The target was a cupin from Actinomycetes.

Target sequence: MQDIKRVRVVVTGDRDGRSYISSDAPALGALVQPGRPTALTDVWHVAGVPADPTDSGEPPTDRPFTLAPPASGIVFRVVQFDPVSADEIAAMDGREIFAAMNASADHVGGETSPFMHRTRSLDFGLVLEGSLTMLLDDDVTEVSAGDIIIQRATSHAWENRGSQRALVAFVLVSAM

Starting binder sequence: MSDADPKFTAELREDDDGDEYYEFTAEITFADGMTYVLYFPPIPYVENLEEGEIEFDDLPEEDQERIERVIRAYGRR

Predicted structure:
Amino acid sequence: MQDIKRVRVVVTGDRDGRSYISSDAPALGALVQPGRPTALTDVWHVAGVPADPTDSGEPPTDRPFTLAPPASGIVFRVVQFDPVSADEIAAMDGREIFAAMNASADHVGGETSPFMHRTRSLDFGLVLEGSLTMLLDDDVTEVSAGDIIIQRATSHAWENRGSQRALVAFVLVSAM
Amino acid sequence: MSDADPKFTAELREDDDGDEYYEFTAEITFADGMTYVLYFPPIPYVENLEEGEIEFDDLPEEDQERIERVIRAYGRR
Repeated sequence: MQDIKRVRVVVTGDRDGRSYISSDAPALGALVQPGRPTALTDVWHVAGVPADPTDSGEPPTDRPFTLAPPASGIVFRVVQFDPVSADEIAAMDGREIFAAMNASADHVGGETSPFMHRTRSLDFGLVLEGSLTMLLDDDVTEVSAGDIIIQRATSHAWENRGSQRALVAFVLVSAM
Repeated sequence: MSDADPKFTAELREDDDGDEYYEFTAEITFADGMTYVLYFPPIPYVENLEEGEIEFDDLPEEDQERIERVIRAYGRR
């Protein structure tokens, strides 16, 4: 995997009742999946809803990555999917990839894609760059820059079988 | 590699005023093949420093501690 997008994050704050920029920097880090050219950059975590805007939402670096949002909370994440052929995908071990993300419980797998998974979340996706195949149990479609996805806690997989990287911003809202 | 072995990369950059600085990245690969890529604040240009020659001990203490926290969090997987 090459050229992981340094996602610029601009955070506002309140200082004595006045607005200012409290941070303008790249997101602190990105997780690269083992054996898959996919990088996950967490941007912000919300511990619970209604949110406390005075809490820091910076993703923690002192504990393992989790795929699902905090219970009763939200995760904002940008994911980079570099191109992979169908033959290469078929040879990947989806169980091991999801286990490495502490997401074995979310992994579904199967013949449709080794990356089929499901979280208990309502997800909002915005394709920032490139194109990406979304695989569902009964449908397959391609989404591209400017398209919006609403993932309603259903089994799905993402595959980039194209020639260019894809970037998608996701907001995962914890759901019952 | 046993647990983790950070790999450091530094790229020389120039700001709008023409002042040089390094953009700095640490790549931490764990035994299961997962990799965590960390980004750091810019480091002012240091004469005779070359790309990829920054060592862990060259980093500010806060940045060293951040790397160590990541290693501890993931190194027991």

Every structure and every effect on binding described here was computed, and none was measured.

## Mutant 1: Phe24 and Ile67

Changing the binder's phenylalanine 24 to leucine and isoleucine 67 to valine raised predicted affinity. In the second strand, Phe24 had made a backbone hydrogen bond to the target's Arg6, whereas Leu24 only grazed it. Position 67, in the helix, had no consistent target contact before or after, and the binder's Thr35 stopped packing against the target's Val32. These contacts did not explain the gain. Both mutations were kept, and this design became the reference, the best so far and the basis for the next mutant.

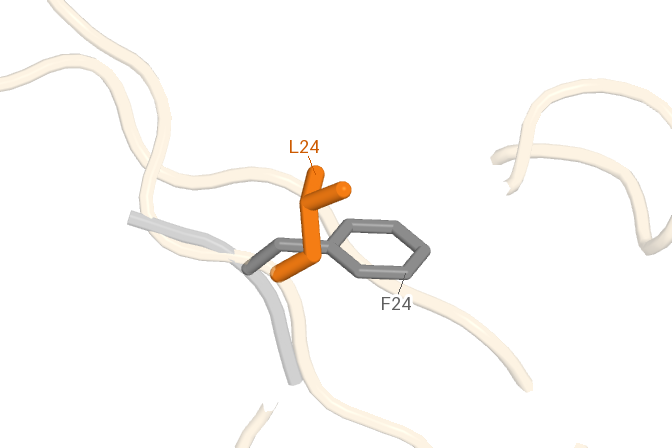
Phenylalanine 24 to leucine, with the old side chain gray and the new one orange; target residues are blue in close-ups, though none is near enough to appear here. The close-ups each come from a single predicted structure, whose polar contacts are dashed; some don't hold up in repeat predictions, and the text doesn't count them.

## Mutant 2: Tyr39 and Ala73

Tyrosine 39 to valine, together with alanine 73 to proline, gave a far poorer predicted binder. In the third strand, Tyr39 had rested against the target's Arg6 and Gly29 and shared a backbone hydrogen bond with its Leu28. Ala73, in the helix, had sat against the target's Asp62 and Arg63. The mutant could not be placed reliably on the target. Valine has less reach than tyrosine and proline tends to disrupt helices, so either could have been responsible.

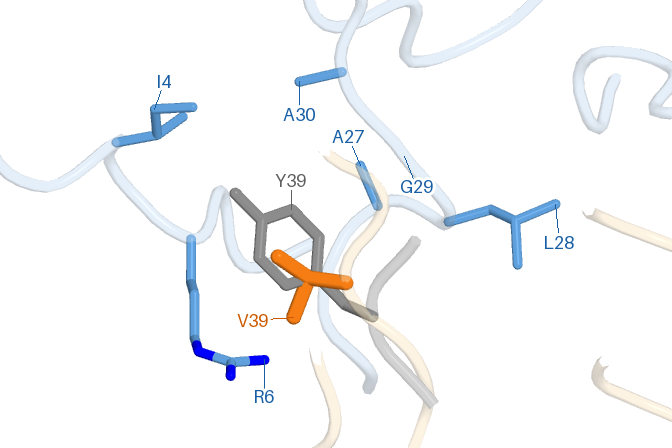
Tyrosine 39 to valine, overlaid on the earlier design's pose, with target residues including Arg6, Leu28 and Gly29.

## Mutant 3: Arg66 and Ala73

Predicted affinity fell sharply with arginine 66 to histidine and alanine 73 to proline. Arg66, also in the helix, had only brushed the target's Leu28, and again no trustworthy binding geometry emerged. Suspicion fell on the proline shared with mutant 2, since it lacks the amide hydrogen needed for helical hydrogen bonding, but it was not tested alone.

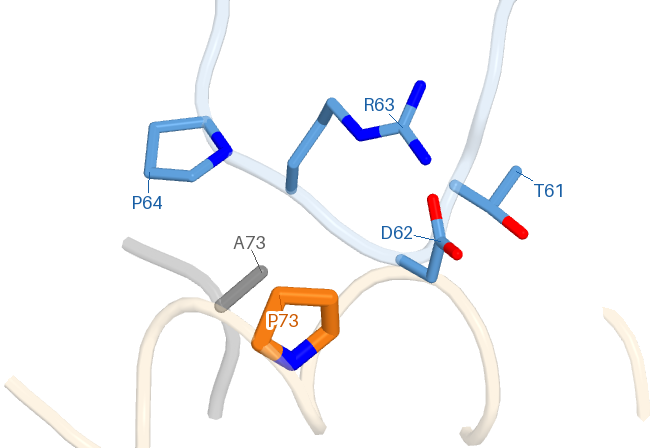
Alanine 73 to proline beside the target's Thr61, Asp62, Arg63 and Pro64.

## Mutant 4: Thr35 and Arg66

Threonine 35 to methionine and arginine 66 to isoleucine were together predicted to stabilize the complex. Met35, in the third strand, kept the backbone hydrogen bond to the target's Val32 and added packing against it. Ile66 lightly touched the target's Leu28 and Thr61, while the binder's Tyr39 lost its contact with the target's Gly29. More hydrophobic side chains near a valine and a leucine plausibly helped, though the credit could not be divided. This mutant became the reference.

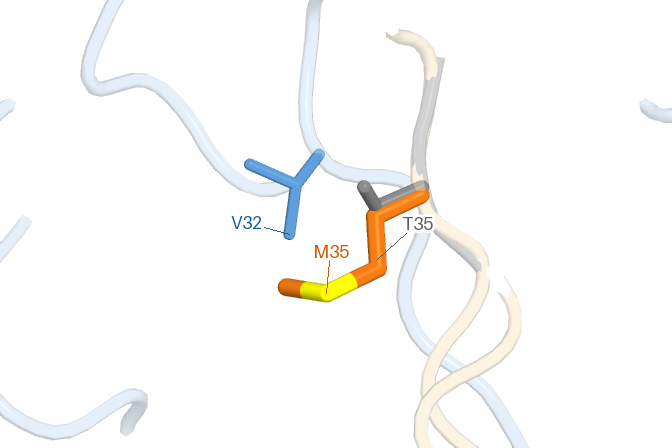
Threonine 35 to methionine next to the target's Val32.

## Mutant 5: Phe40

With phenylalanine 40 to arginine, the design underperformed the reference in silico. Phe40, in the loop after the third strand, had made only glancing contact with the target's Leu28. Arg40 grazed both that residue and the target's Arg6, and the binder's Arg77 came away from the target's Pro64. Bringing a positive charge near another arginine may have been unfavorable, as may losing a hydrophobic ring.

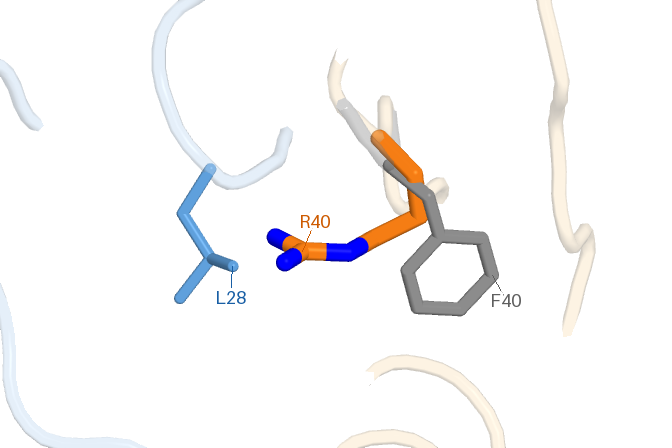
Phenylalanine 40 to arginine near the target's Leu28.

## Mutant 6: Leu38

Leucine 38 to phenylalanine was expected to make a much weaker binder. Both side chains packed from the third strand against the target's Leu28. Elsewhere, the binder's Thr25 lost its hydrogen bond to the target's Arg6, while the binder's Arg77 gained packing and a hydrogen bond with the target's Ala100. That exchange hardly explained so large a drop. Perhaps the rigid ring fitted poorly in a space suited to leucine.

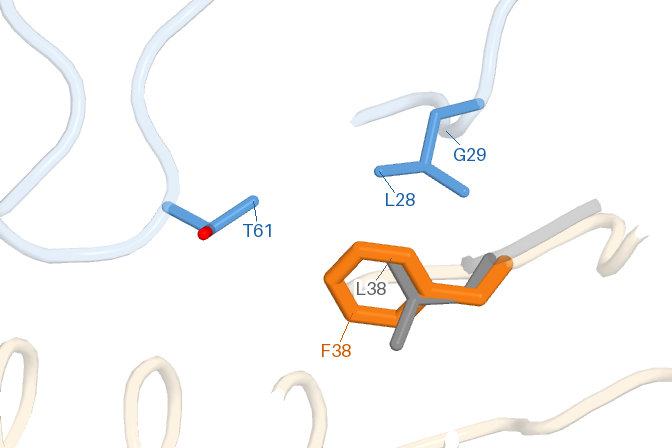
Leucine 38 to phenylalanine with the target's Leu28, Gly29 and Thr61.

## Mutant 7: Leu38 and Phe40

Combining leucine 38 to phenylalanine with phenylalanine 40 to alanine lowered predicted affinity. Phe38 still lay against the target's Leu28, but Ala40 made no lasting contact. The binder's Tyr36 lost its packing on the target's Ala30 and Leu31, although the binder's Tyr39 and Tyr74 picked up the target's Gly29 and Leu31, respectively. The penalty was smaller than for Phe38 alone, possibly because trimming position 40 made some room for the new ring.

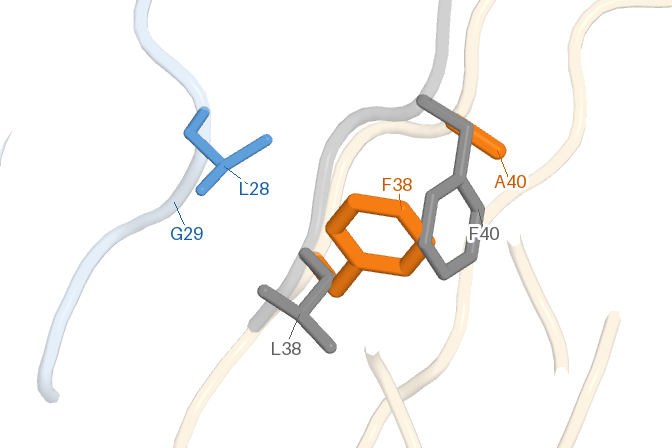
Leucine 38 to phenylalanine and phenylalanine 40 to alanine, with the target's Leu28 and Gly29.

## Mutant 8: Met35

Methionine 35 to glutamate left predicted affinity essentially unchanged. Like methionine, Glu35 packed against the target's Val32 and held the backbone hydrogen bond to it. The position apparently tolerated a charge, perhaps because backbone pairing needs no particular side chain and glutamate's methylene groups can still lie against a valine. The reference kept Met35.

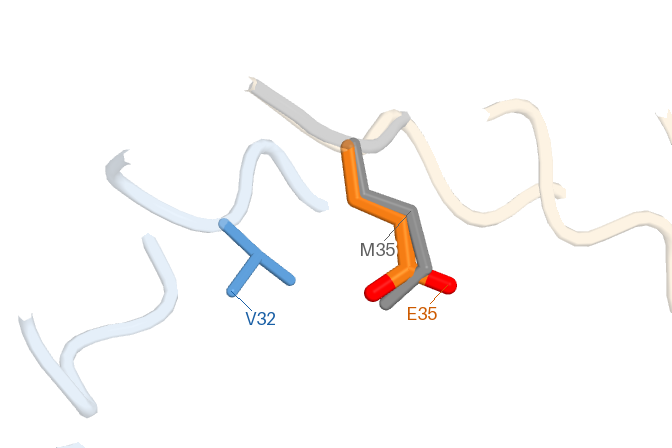
Methionine 35 to glutamate beside the target's Val32.

## Mutant 9: Leu38 and Val70

Leucine 38 to methionine plus valine 70 to alanine was predicted to destabilize the complex greatly. Met38 still met the target's Leu28, but in the helix, Ala70 scarcely reached the target's Thr61, which Val70 had packed against. The binder's Tyr74 also lost its hydrogen bond to the backbone of the target's Phe65. New contacts with the target's Ile4 and Ala100 did not compensate. The smaller residue may have loosened the helix's seating, or position 38 may again have needed leucine's shape.

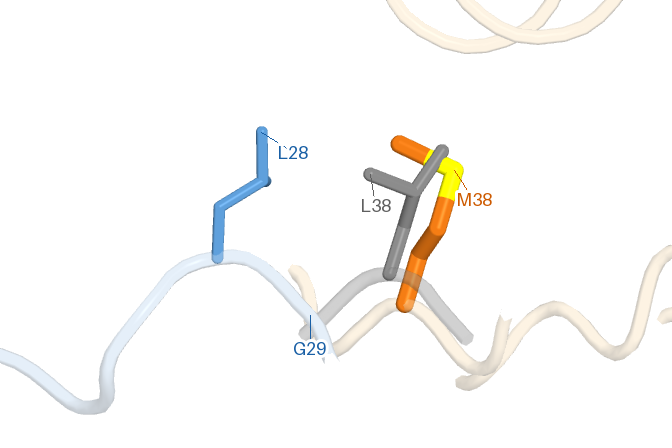
Leucine 38 to methionine with the target's Leu28 and Gly29.

## Mutant 10: Ala73 and Tyr74

The mutant carrying alanine 73 to proline and tyrosine 74 to phenylalanine underperformed by a wide margin in silico. Pro73 kept contact with the target's Asp62 but lost its neighbor Arg63. Phe74 still lay against the target's Pro64, but without a hydroxyl it lost the hydrogen bond to the target's Phe65. Both a distorted helix and the missing bond were plausible causes.

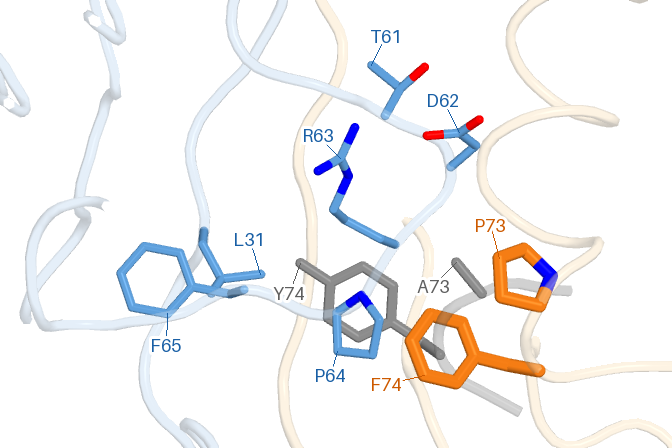
Alanine 73 to proline and tyrosine 74 to phenylalanine, with the target's Leu31 and Thr61 through Phe65.

## Mutant 11: Met34

Methionine 34 to leucine produced neither a better nor a poorer predicted binder. From the third strand, Met34 had touched the target's Leu31, Pro34 and Ala100. Leu34 gave up the proline contact and kept the others, while the binder's Tyr74 gained packing on the target's Leu31. Either hydrophobic side chain seemed adequate for this nonpolar patch, and Met34 stayed.

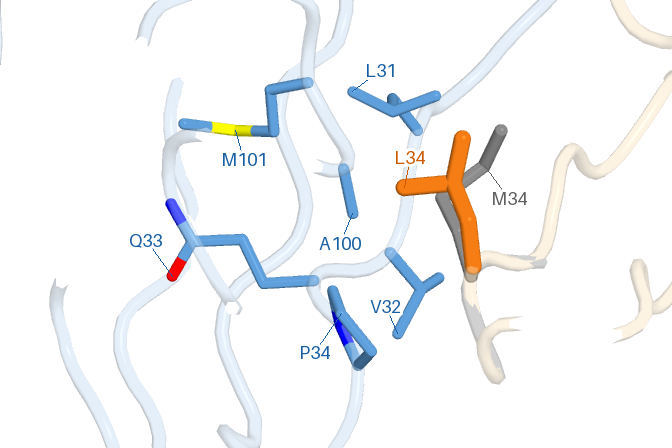
Methionine 34 to leucine among target residues including Leu31, Pro34 and Ala100.

## Mutant 12: Glu23

Predicted affinity held about level when the binder's glutamate 23 was changed to aspartate. Both acidic residues packed from the second strand against the target's Arg6, so the shorter one apparently still reached far enough. Contacts lost elsewhere, with the target's Pro34 and Pro64, carried no evident cost. The mutation was not kept.

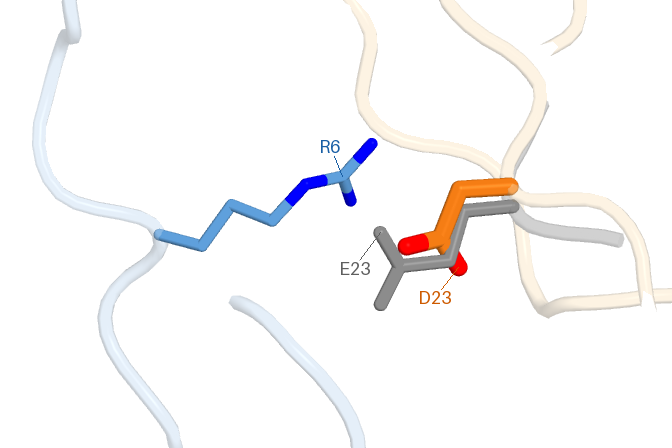
Glutamate 23 to aspartate next to the target's Arg6.

## Mutant 13: Tyr39

Tyrosine 39 to histidine was expected to give a stronger binder. His39 retained the backbone hydrogen bond to the target's Leu28 and the packing on its Arg6, and also reached its Ile4 and Pro26. Neighboring binder residues gained too: Val37 settled against the target's Ile4, and Phe40 packed on the target's Leu28 and made a backbone hydrogen bond to its Arg6. The smaller ring probably let this whole stretch sit more snugly. This mutant became the reference.

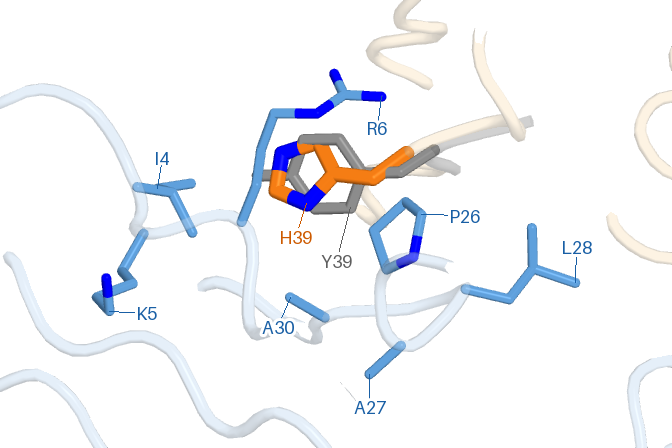
Tyrosine 39 to histidine among target residues including Ile4, Arg6, Pro26 and Leu28.

## Mutant 14: Tyr36 and Val37

Changing tyrosine 36 to phenylalanine and valine 37 to proline sent predicted affinity steeply down. In the third strand, Tyr36 had covered the target's Gly29, Ala30 and Leu31, while Val37 had touched the target's Ile4 and paired with the backbone of its Ala30. No dependable placement was found for the mutant. Proline was the likelier cause, because it cannot donate a backbone hydrogen bond for strand pairing, but the mutations were not separated.

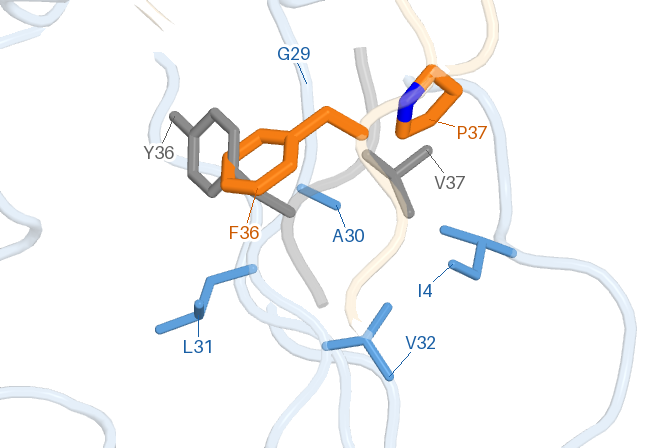
Tyrosine 36 to phenylalanine and valine 37 to proline, with the target's Ile4 and Gly29 through Val32.

## Mutant 15: Ala73 and Arg76

Alanine 73 to isoleucine with arginine 76 to glycine roughly matched the reference in silico. Ile73 kept the contacts with the target's Asp62 and Arg63 and added its Pro64. Further along the helix, Gly76 lost arginine's faint touch on the target's Asp62, and the binder's Val70 came off the target's Thr61. Gains and losses may have cancelled. Position 73 seemed to have room for a larger residue, suggesting that any trouble with proline lay in its backbone. Neither mutation was kept.

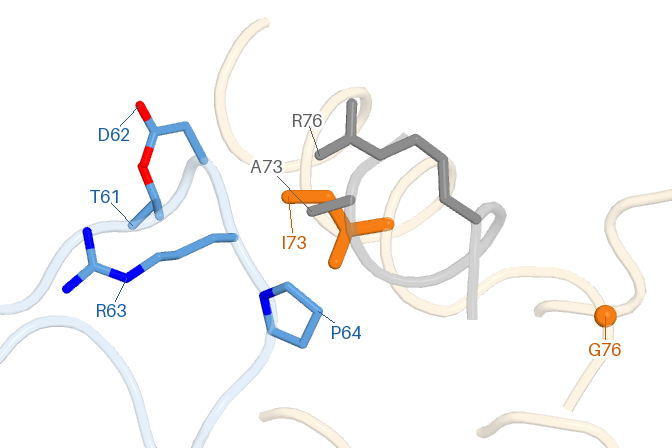
Alanine 73 to isoleucine and arginine 76 to glycine, with the target's Thr61 through Pro64.

## The final design and its lessons

Mutant 13 was the best design overall and a far better predicted binder than the start. It carried phenylalanine 24 to leucine, threonine 35 to methionine, tyrosine 39 to histidine, arginine 66 to isoleucine and isoleucine 67 to valine.

Final binder sequence: MSDADPKFTAELREDDDGDEYYELTAEITFADGMMYVLHFPPIPYVENLEEGEIEFDDLPEEDQEIVERVIRAYGRR

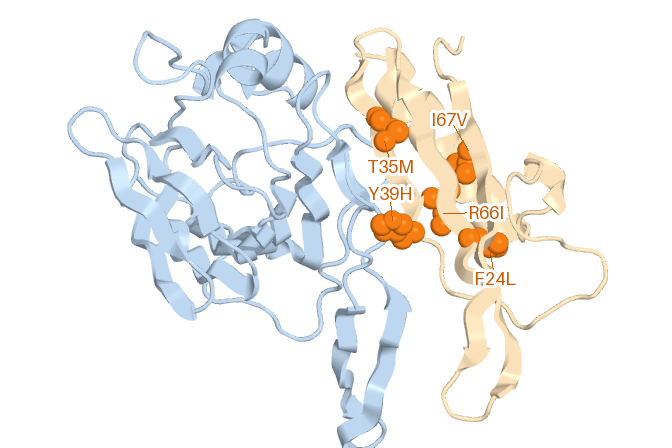
The final complex, with the target pale blue, the binder pale orange and the side chains that differ from the start as orange spheres.

The predictions favored a binder strand whose positions 35, 37 and 39 paired with the backbone of the target's Val32, Ala30 and Leu28. Along that strand, the clearest preferences were histidine over tyrosine at 39 and leucine over phenylalanine at 38, with phenylalanine over arginine just beyond it at 40. Position 34 accepted methionine or leucine, and 35 accepted methionine or glutamate. The target's Arg6 was met by an acidic residue at binder position 23 and a hydrogen bond from the binder's Thr25.

In the helix, the favored design placed hydrophobic Ile66 against the target's Leu28. It set Arg69, Val70 and Ala73 along the target's Thr61 to Arg63, and Tyr74 where it could hydrogen bond to the backbone of the target's Phe65. The predictions disfavored every design with proline in the pairing strand or the helix, as well as those that shrank Val70 or removed the hydroxyl of Tyr74, although each of these changes was tested only alongside another.